# A nanobody against an alphaproteobacterial RidA family protein

The site on this RidA family protein mixes exposed hydrophobic side chains with arginines and carboxylates. A binder has to cover the greasy surface without cutting the neighbouring charges off from both water and partners. All structures here were computed, and every effect came from comparing predicted interfaces, with nothing measured.

Target sequence: MPDDERVKALFTEWGFSDAVVTGDTVYLSGVVAALRPGETDLKLAYTRAMDRLGIILGRAGVTWDDVVEMTTYHTDIPGQMPTFKEVKHLYVKAPFPAWTAIGITRLVPDNGITEIKLVAKLPKKKDGSGTP

Starting nanobody (VHH): QVQLQESGGGLVEAGGSLRLSCLGSGLIGSLDGMGWFRQAPGKEREFVASIELLDGSTNYADSVKGRFTISRDNAKNTVYLQMSSLKPEDTAVYYCAGFPFIENTVWGQGTQVTVSS

Predicted starting complex, target first:
Amino acid sequence: MPDDERVKALFTEWGFSDAVVTGDTVYLSGVVAALRPGETDLKLAYTRAMDRLGIILGRAGVTWDDVVEMTTYHTDIPGQMPTFKEVKHLYVKAPFPAWTAIGITRLVPDNGITEIKLVAKLPKKKDGSGTP
Amino acid sequence: QVQLQESGGGLVEAGGSLRLSCLGSGLIGSLDGMGWFRQAPGKEREFVASIELLDGSTNYADSVKGRFTISRDNAKNTVYLQMSSLKPEDTAVYYCAGFPFIENTVWGQGTQVTVSS
């Protein structure tokens, strides 16, 4: 079976999409950064999650520069935020999106550390507003 | 559900090579990555290698770098571990792992690798 059909079965079972485009706005489902068995380096979990978000953004026709809002849900803000900020700066550049960060009890996978939710805007077509 | 089935284990002389396979079935589209772990008698299960299914990037434990290669077959739901320059210290049960982006890690039942002098 093609990989696309297998991914569709997953979305049907859980009842969600990677991203939804409505009008000029792209709503991404949250992506969980999770440590794998034996991992202690939070950078690995964050880098995987940010890379996955980049792929989803690209499929929707946007980039990190088009992100207008970021919400992050952390299981341990004091222990996680310094590393999250370091990794985030590799992907998110000025001008920065609106950002909300909050603490939570847990995420769906047991070793989830942060869930990252994005909203982006499709680029406007270039118009002649600056020419005539 | 994702199910994982390892194969390719066996007895091999030191310095030899062996290729392990891991076939995934079920909801394999739920996986962000796959990897190999191993457990020698009396020891804890340890990381060997992993591959990211989205971009193909790989990671290796220091003890196997330059000797083991993880790869995948894009047409099949199969991940391989090519093991070369095998040492007696590589003797272990090798477990395939799948890393779902929604759920907890999924494990295969393991395949024995024995490296003799």
């Amino acid at each position: 079976m093609p990989d696309d059909e297998r991914v569709k079965a997953l979305f049907t079972e859980w009842g969600f999409s990677d991203a939804v485009v409505t009008g000029d706005t792209v709503y991404l489902s949250g992506v969980v950064a999770a440590l794998r068995p034996g991992e202690t380096d939070l950078k690995l979990a964050y880098t995987r999650a940010m890379d996955r978000l980049g792929i989803i953004l690209g499929r929707a026709g946007v980039t990190w520069d088009d992100v207008v809002e970021m919400t992050t849900y952390h299981t341990d803000i004091p222990g996680q935020m310094p590393t999250f900020k370091e990794v985030k700066h590799l992907y998110v550049k000025a001008p920065f999106p609106a950002w909300t960060a909050i603490g939570i009890t847990r995420l769906v996978p047991d070793n989830g550390i942060t869930e990252i939710k994005l909203v982006a805007k499709l680029p406007k077509k270039k118009d002649g507003s600056g020419t005539p | 559900q994702v199910q994982l089935q390892e194969s390719g284990g066996g007895l091999v002389e030191a310095g030899g090579s062996l290729r392990l396979s891991c076939l995934g079935s079920g909801l394999i589209g739920s996986l962000d990555g796959m990897g190999w772990f191993r457990q020698a008698p009396g020891k804890e299960r340890e990381f060997v290698a992993s591959i990211e299914l989205l971009d193909g990037s790989t990671n290796y434990a220091d003890s196997v770098k330059g000797r083991f290669t993880i790869s995948r077959d894009n047409a099949k739901n199969t991940v391989y571990l090519q093991m070369s320059s095998l040492k007696p210290e590589d003797t272990a049960v090798y477990y395939c792992a799948g890393f779902p982006f929604i759920e907890n890690t999924v494990w295969g039942q393991g395949t024995q690798v024995t490296v003799s002098s």

Numbering runs sequentially along each chain, with no antibody scheme applied. Changes always refer to the binder, and each mutant was made from, and compared with, the best design so far.

At the start, the binder's CDR3 lay against target L10, W14, F16, R36, P37, R52 and D110. Binder D32 and E52 paired with target R52 and R36, respectively.

## CDR3 and the apolar surface

Note on F99->Q: predicted binding fell sharply. The CDR3 phenylalanine had rested on target R36 and P37, and with glutamine the complex could not be placed reliably. A flexible polar amide was probably a poor substitute for a flat ring against proline and arginine.

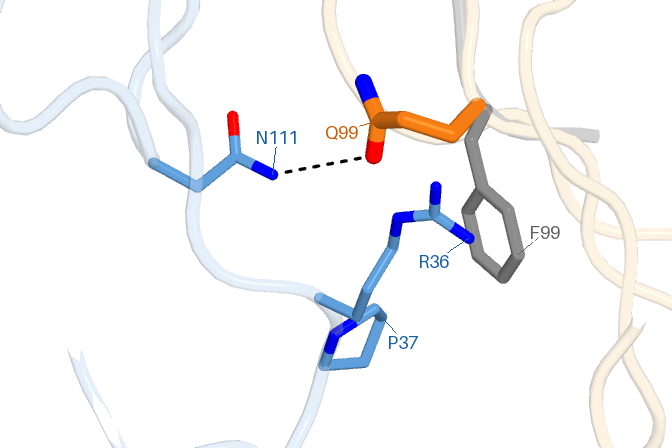
F99->Q near target R36, P37 and N111, with the old side chain in gray, the new one in orange and target residues in blue. Throughout, dashed lines are the polar contacts of just the one model drawn; the text follows the consensus of the predictions, so the two can differ.

Predicted affinity after I102->F stood above that of the starting design. Both side chains at this CDR3 position touched target L10, W14 and F16, so the larger ring may simply have covered the same hydrophobic patch more fully. The change was carried forward.

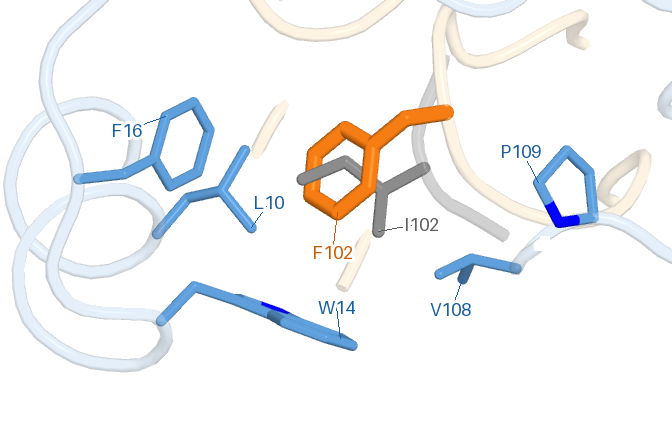
I102->F beside target L10, W14 and F16.

L27->W/F99->D/F101->W greatly weakened predicted binding. L27 in CDR1 had lain against target R6 and L10, F99 against target R36 and P37, and F101 in CDR3 against target R52. The mutant had no trustworthy binding mode. Losing the ring at 99 again was a plausible cause, though either tryptophan could have contributed.

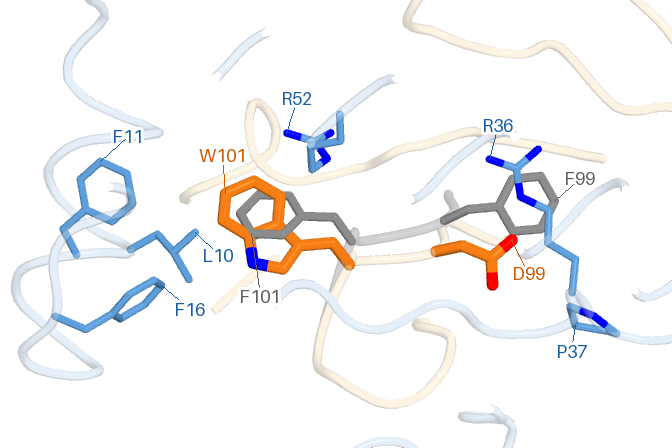
F101->W and F99->D with target L10, R36, P37 and R52.

## The charged centre and its surroundings

The predicted consequence of D32->S/S50->E/F101->R was stronger binding. In CDR1, position 32, by then paired with target R36, traded its salt bridge for a hydrogen bond. In CDR2, previously unengaged position 50 now formed a salt bridge to that arginine, despite nearby target E39. Binder R101 kept the contact with target R52, like charge notwithstanding, leaned on target L10 and paired with target D18.

Elsewhere, binder L27 reached target E13, and framework R72 paired with target D3 while approaching target R6. Better charge matching may explain the gain, but no single change could be credited. All three were kept.

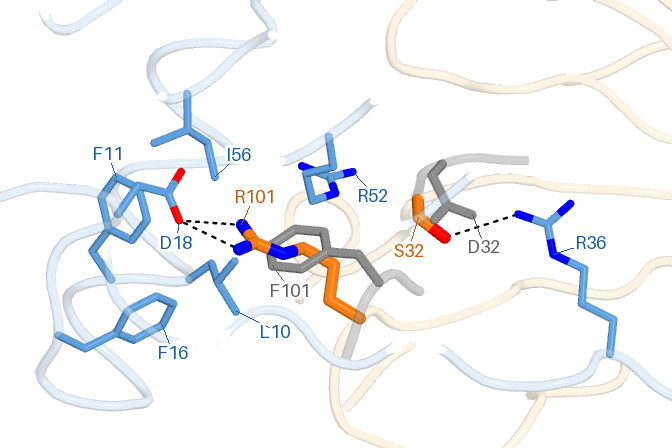
F101->R and D32->S among target L10, D18, R36 and R52.

For F99->L/F102->Y/N104->S, predicted binding dropped steeply. These CDR3 changes altered the ring on target R36 and P37, the ring on target L10, W14 and F16, and the asparagine hydrogen-bonded to target D110. The resulting pose was too uncertain to show which mattered.

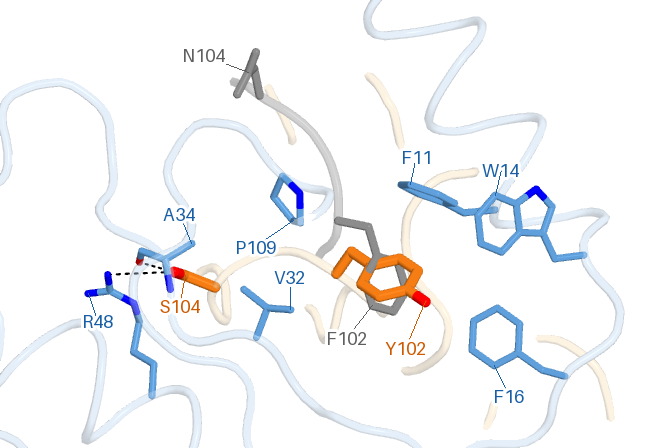
F102->Y and N104->S near target W14, F16 and P109.

Modelled affinity after S32->D/E50->S/R101->I stood below that of the best design so far. Binder D32 regained a salt bridge to target R36, but S50 only grazed that arginine. I101 touched target R52 without reaching target L10 or D18. Binder I28 and R72 also lost their contacts with target R6 and D3, respectively. The restored ion pair apparently did not cover these losses.

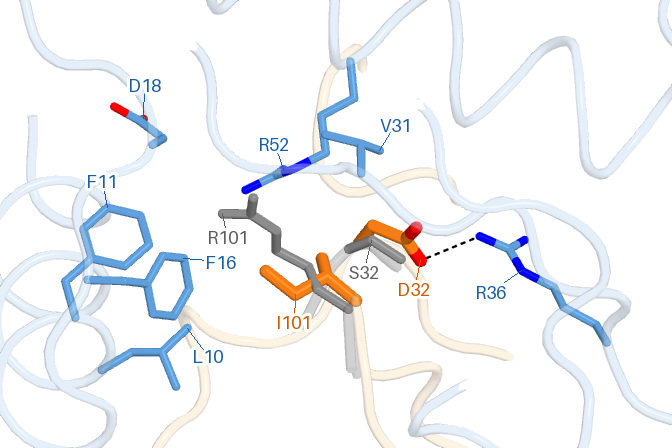
R101->I and S32->D with target D18, R36 and R52.

## The CDR2 edge

G56->D left predicted binding about unchanged and was not kept. Neither glycine nor aspartate made lasting contact with the target from this CDR2 position. Binder R72 was no longer close to target R6, to no evident benefit.

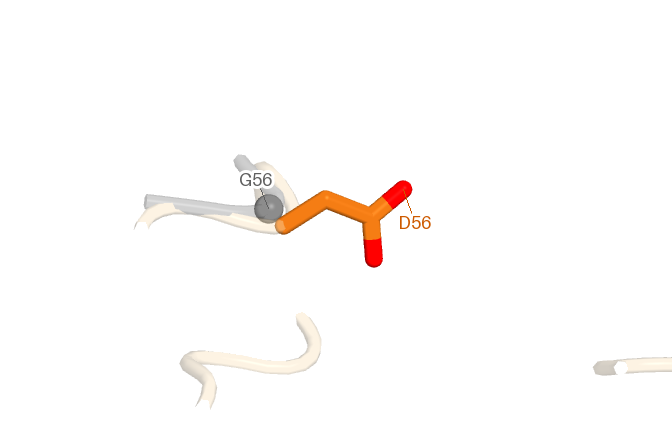
G56->D, with no target residue near enough to draw.

The computed consequence of L53->F/G56->D/F102->I was tighter binding, and this mutant became the best design so far. Neither CDR2 position engaged the target before or after, although neighbouring binder L54 gained contact with target D51. Binder I102 stayed on target W14 and F16 and exchanged target L10 for V108.

Phenylalanine had earlier beaten isoleucine at 102, and G56->D alone had been neutral. F53 may therefore have acted indirectly, or the preference at 102 may have shifted with its surroundings. The contacts did not settle this.

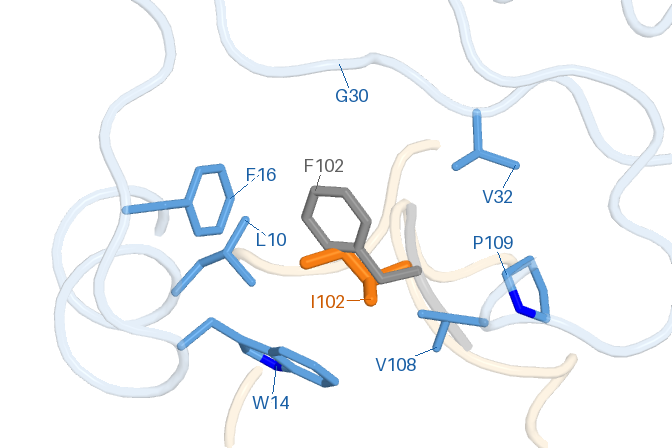
F102->I among target L10, W14, F16 and V108.

## CDR1 and CDR3 along the helices and loops

With L27->E/I28->F/N104->Q, predicted binding went far down. In CDR1, L27 had covered target A9, L10 and E13, whereas glutamate met only E13, a like charge. F28 only brushed target R6, on which isoleucine had rested. Binder Q104 hydrogen-bonded to the backbone of target V108 and D110 and touched P109, but lost the side-chain bond to D110. Repulsion and poorer packing were both plausible causes.

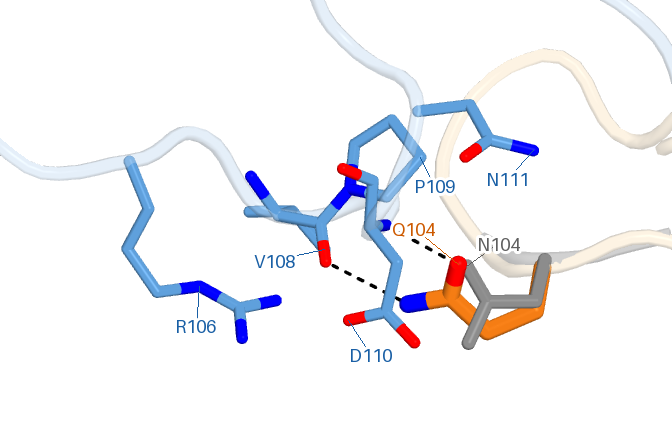
N104->Q beside target V108, P109 and D110.

Predicted affinity after F99->L stood far below that of the best design so far. Leucine still touched target R36 and P37, so the list of partners did not explain the drop. Together with the earlier substitutions, this suggested that position 99 needed a broad aromatic face, and that hydrophobicity alone was insufficient.

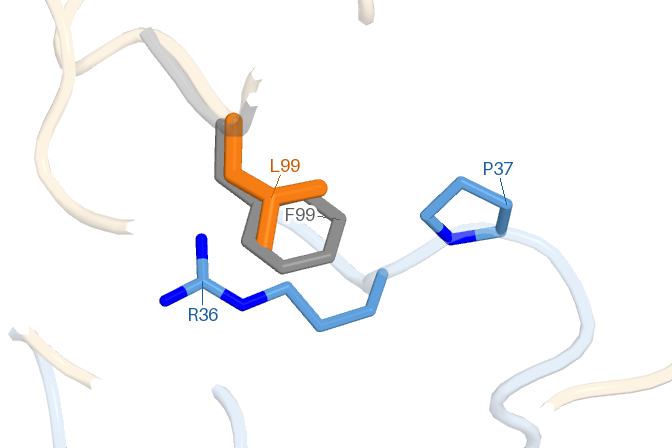
F99->L against target R36 and P37.

L27->G weakened binding in the prediction. Glycine gave up the leucine's hold on the target helix at A9, L10 and E13. Binder S30 moved onto target L10, while binder E103 came near the like-charged target E13. A small serine probably could not replace the lost apolar cover.

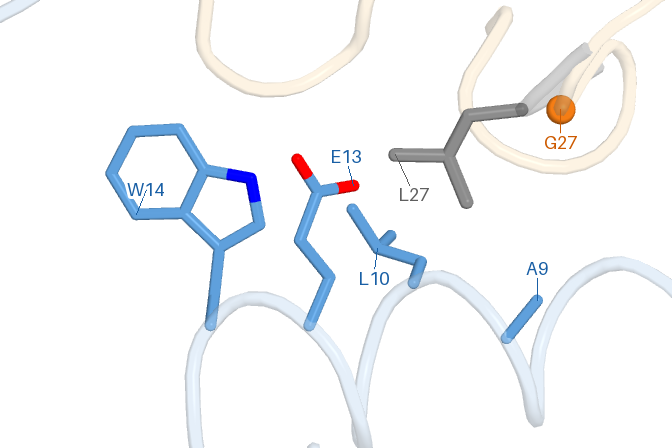
L27->G near target A9, L10 and E13.

The expected consequence of R101->V was much weaker binding. Valine still touched target R52 but reached neither L10 nor D18. Binder L27 also lost target L10, and framework N74 lost its backbone hydrogen bond to target R6. This single change suggested that arginine's reach and ion pair outweighed any repulsion from target R52.

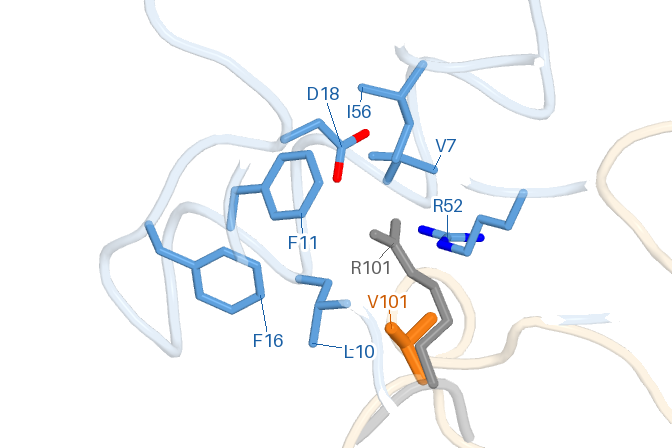
R101->V among target L10, D18 and R52.

Note on S30->R/L54->A/N104->A: modelled binding fell heavily. In CDR1, R30 turned a glancing contact with target L10 into packing and paired with target E13, while binder L27 left that helix. Binder L54 had covered target D51, R52 and I55, but alanine hardly reached I55. Binder A104 lost target D110 altogether.

Binder E50 and E52 gained salt bridges to target R48, and binder D55 approached the like-charged target D51. The new ion pairs apparently could not offset the lost packing and hydrogen bonds.

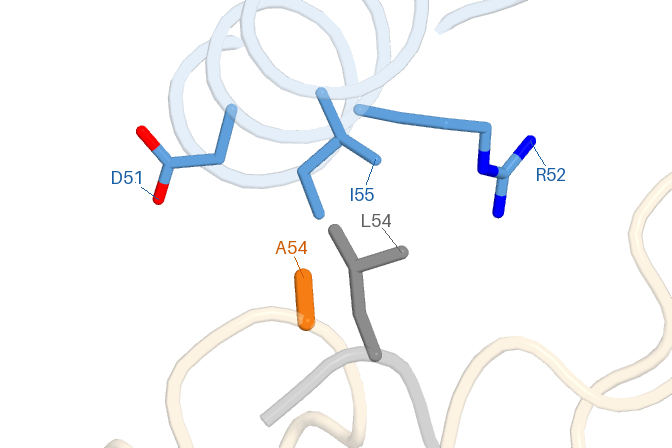
L54->A beside target D51, R52 and I55.

## Around target R36, R52 and W14

Computed affinity after S32->T stood far below that of the best design so far. Threonine kept the hydrogen bond to target R36 and added contact with target R52, while binder E50 was no longer near target E39. None of this obviously accounted for the loss, though the extra methyl may have crowded the arginines.

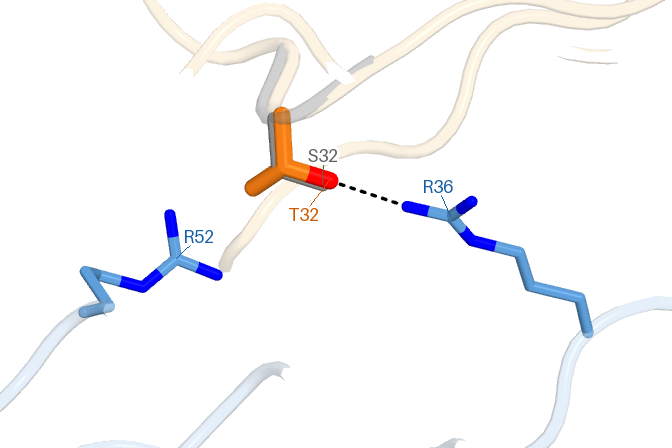
S32->T with target R36 and R52.

S32->D/E50->S/R101->I, repeated in the newer background, strongly weakened predicted binding. Again binder D32 paired with target R36, S50 scarcely touched it, and I101 kept only target R52. The larger penalty was unexplained, but both results favoured the S32, E50 and R101 combination.

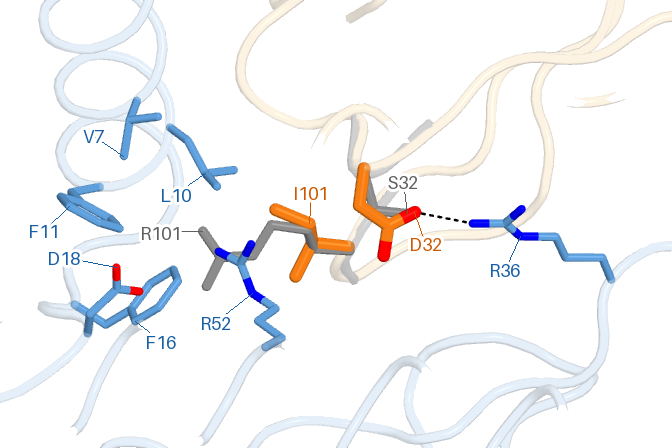
R101->I and S32->D near target L10, D18, R36 and R52.

The predicted consequence of I28->T/R101->I/I102->F was weaker binding. Binder T28 largely let go of target R6, which binder N77 now touched and binder R72 approached. I101 lacked arginine's contacts with target L10 and D18, and F102 held target W14 and F16 but not V108. Losing the D18 pair was a likely contributor, as with valine.

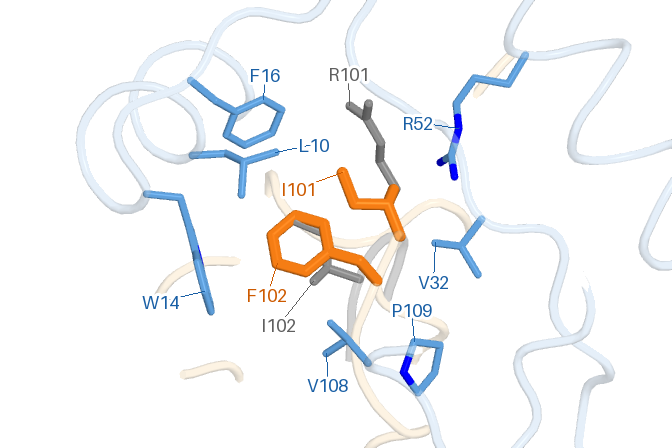
R101->I and I102->F with target L10, W14, F16, R52 and V108.

For S32->D/L54->K/I102->T, predicted binding went down a long way. Binder D32 swapped the hydrogen bond to target R36 for a salt bridge to target R52. K54 paired with target D51 and kept I55 but left R52. T102 retained target W14 while losing F16 and V108.

Binder E103 gained a hydrogen bond to target W14, but binder L27, E52 and N74 lost target L10, R48 and R6, respectively. Once more, added polar contacts seemed a poor exchange for apolar cover.

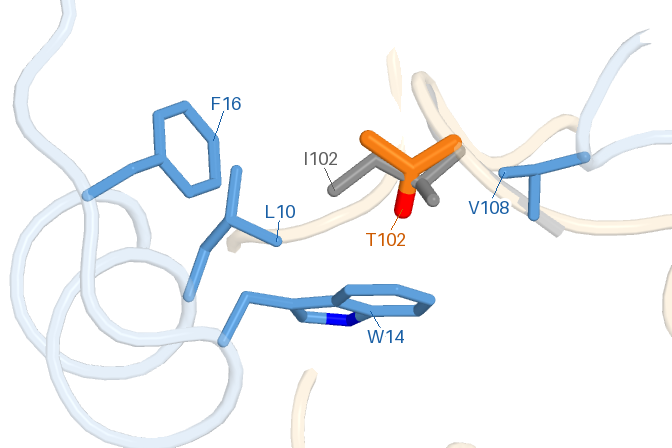
I102->T beside target W14, F16 and V108.

Modelled affinity after E50->S/R101->L/I102->F stood far below that of the best design so far. Binder S50 gave up the salt bridge to target R36, and L101 kept only target R52. F102 covered target L10, W14 and F16 instead of W14, F16 and V108. The ring probably could not compensate for the missing ion pairs.

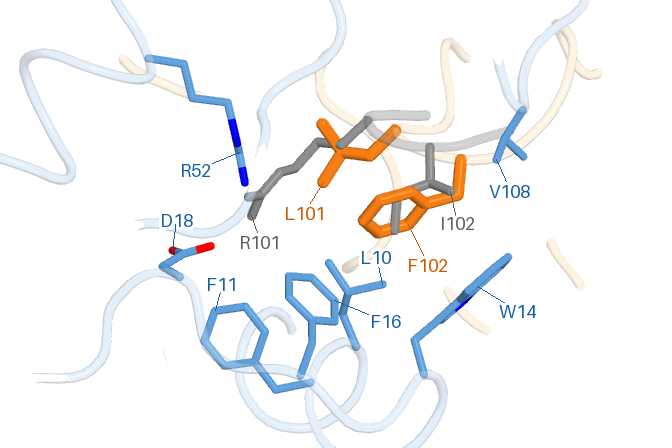
R101->L and I102->F among target L10, W14, F16, D18 and R52.

## What this target wants

The best design overall carried D32->S/S50->E/L53->F/G56->D/F101->R, with position 102 back at isoleucine. Its modelled interface was confident, and its predicted binding was far better than at the start.

Final sequence: QVQLQESGGGLVEAGGSLRLSCLGSGLIGSLSGMGWFRQAPGKEREFVAEIEFLDDSTNYADSVKGRFTISRDNAKNTVYLQMSSLKPEDTAVYYCAGFPRIENTVWGQGTQVTVSS

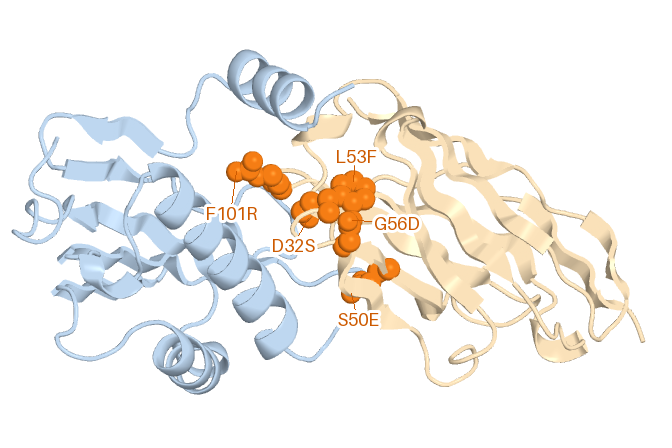
The final complex, with the target pale blue, the binder pale orange and side chains that differ from the start as orange spheres.

The predictions favoured a flat aromatic ring at binder 99 against target R36 and P37, a long cation at 101 reaching target D18, and a small serine at 32 beside R36. They also favoured leucine at 27 over target A9, L10 and E13, and a sizeable hydrophobe at 102 on target W14 and F16, with isoleucine or phenylalanine preferred according to context.

Support for binder E50 pairing with target R36, I28 on R6, L54 on I55 and N104 bonding to D110 came only from combined changes. Binder F37, T105 and W107 on target P37, and binder E52 on target R36, were never varied.

The predictions argued against non-aromatic residues at 99, short aliphatic ones at 101, threonine at 32 and glycine at 27. They also discouraged giving up hydrophobic packing to gain salt bridges.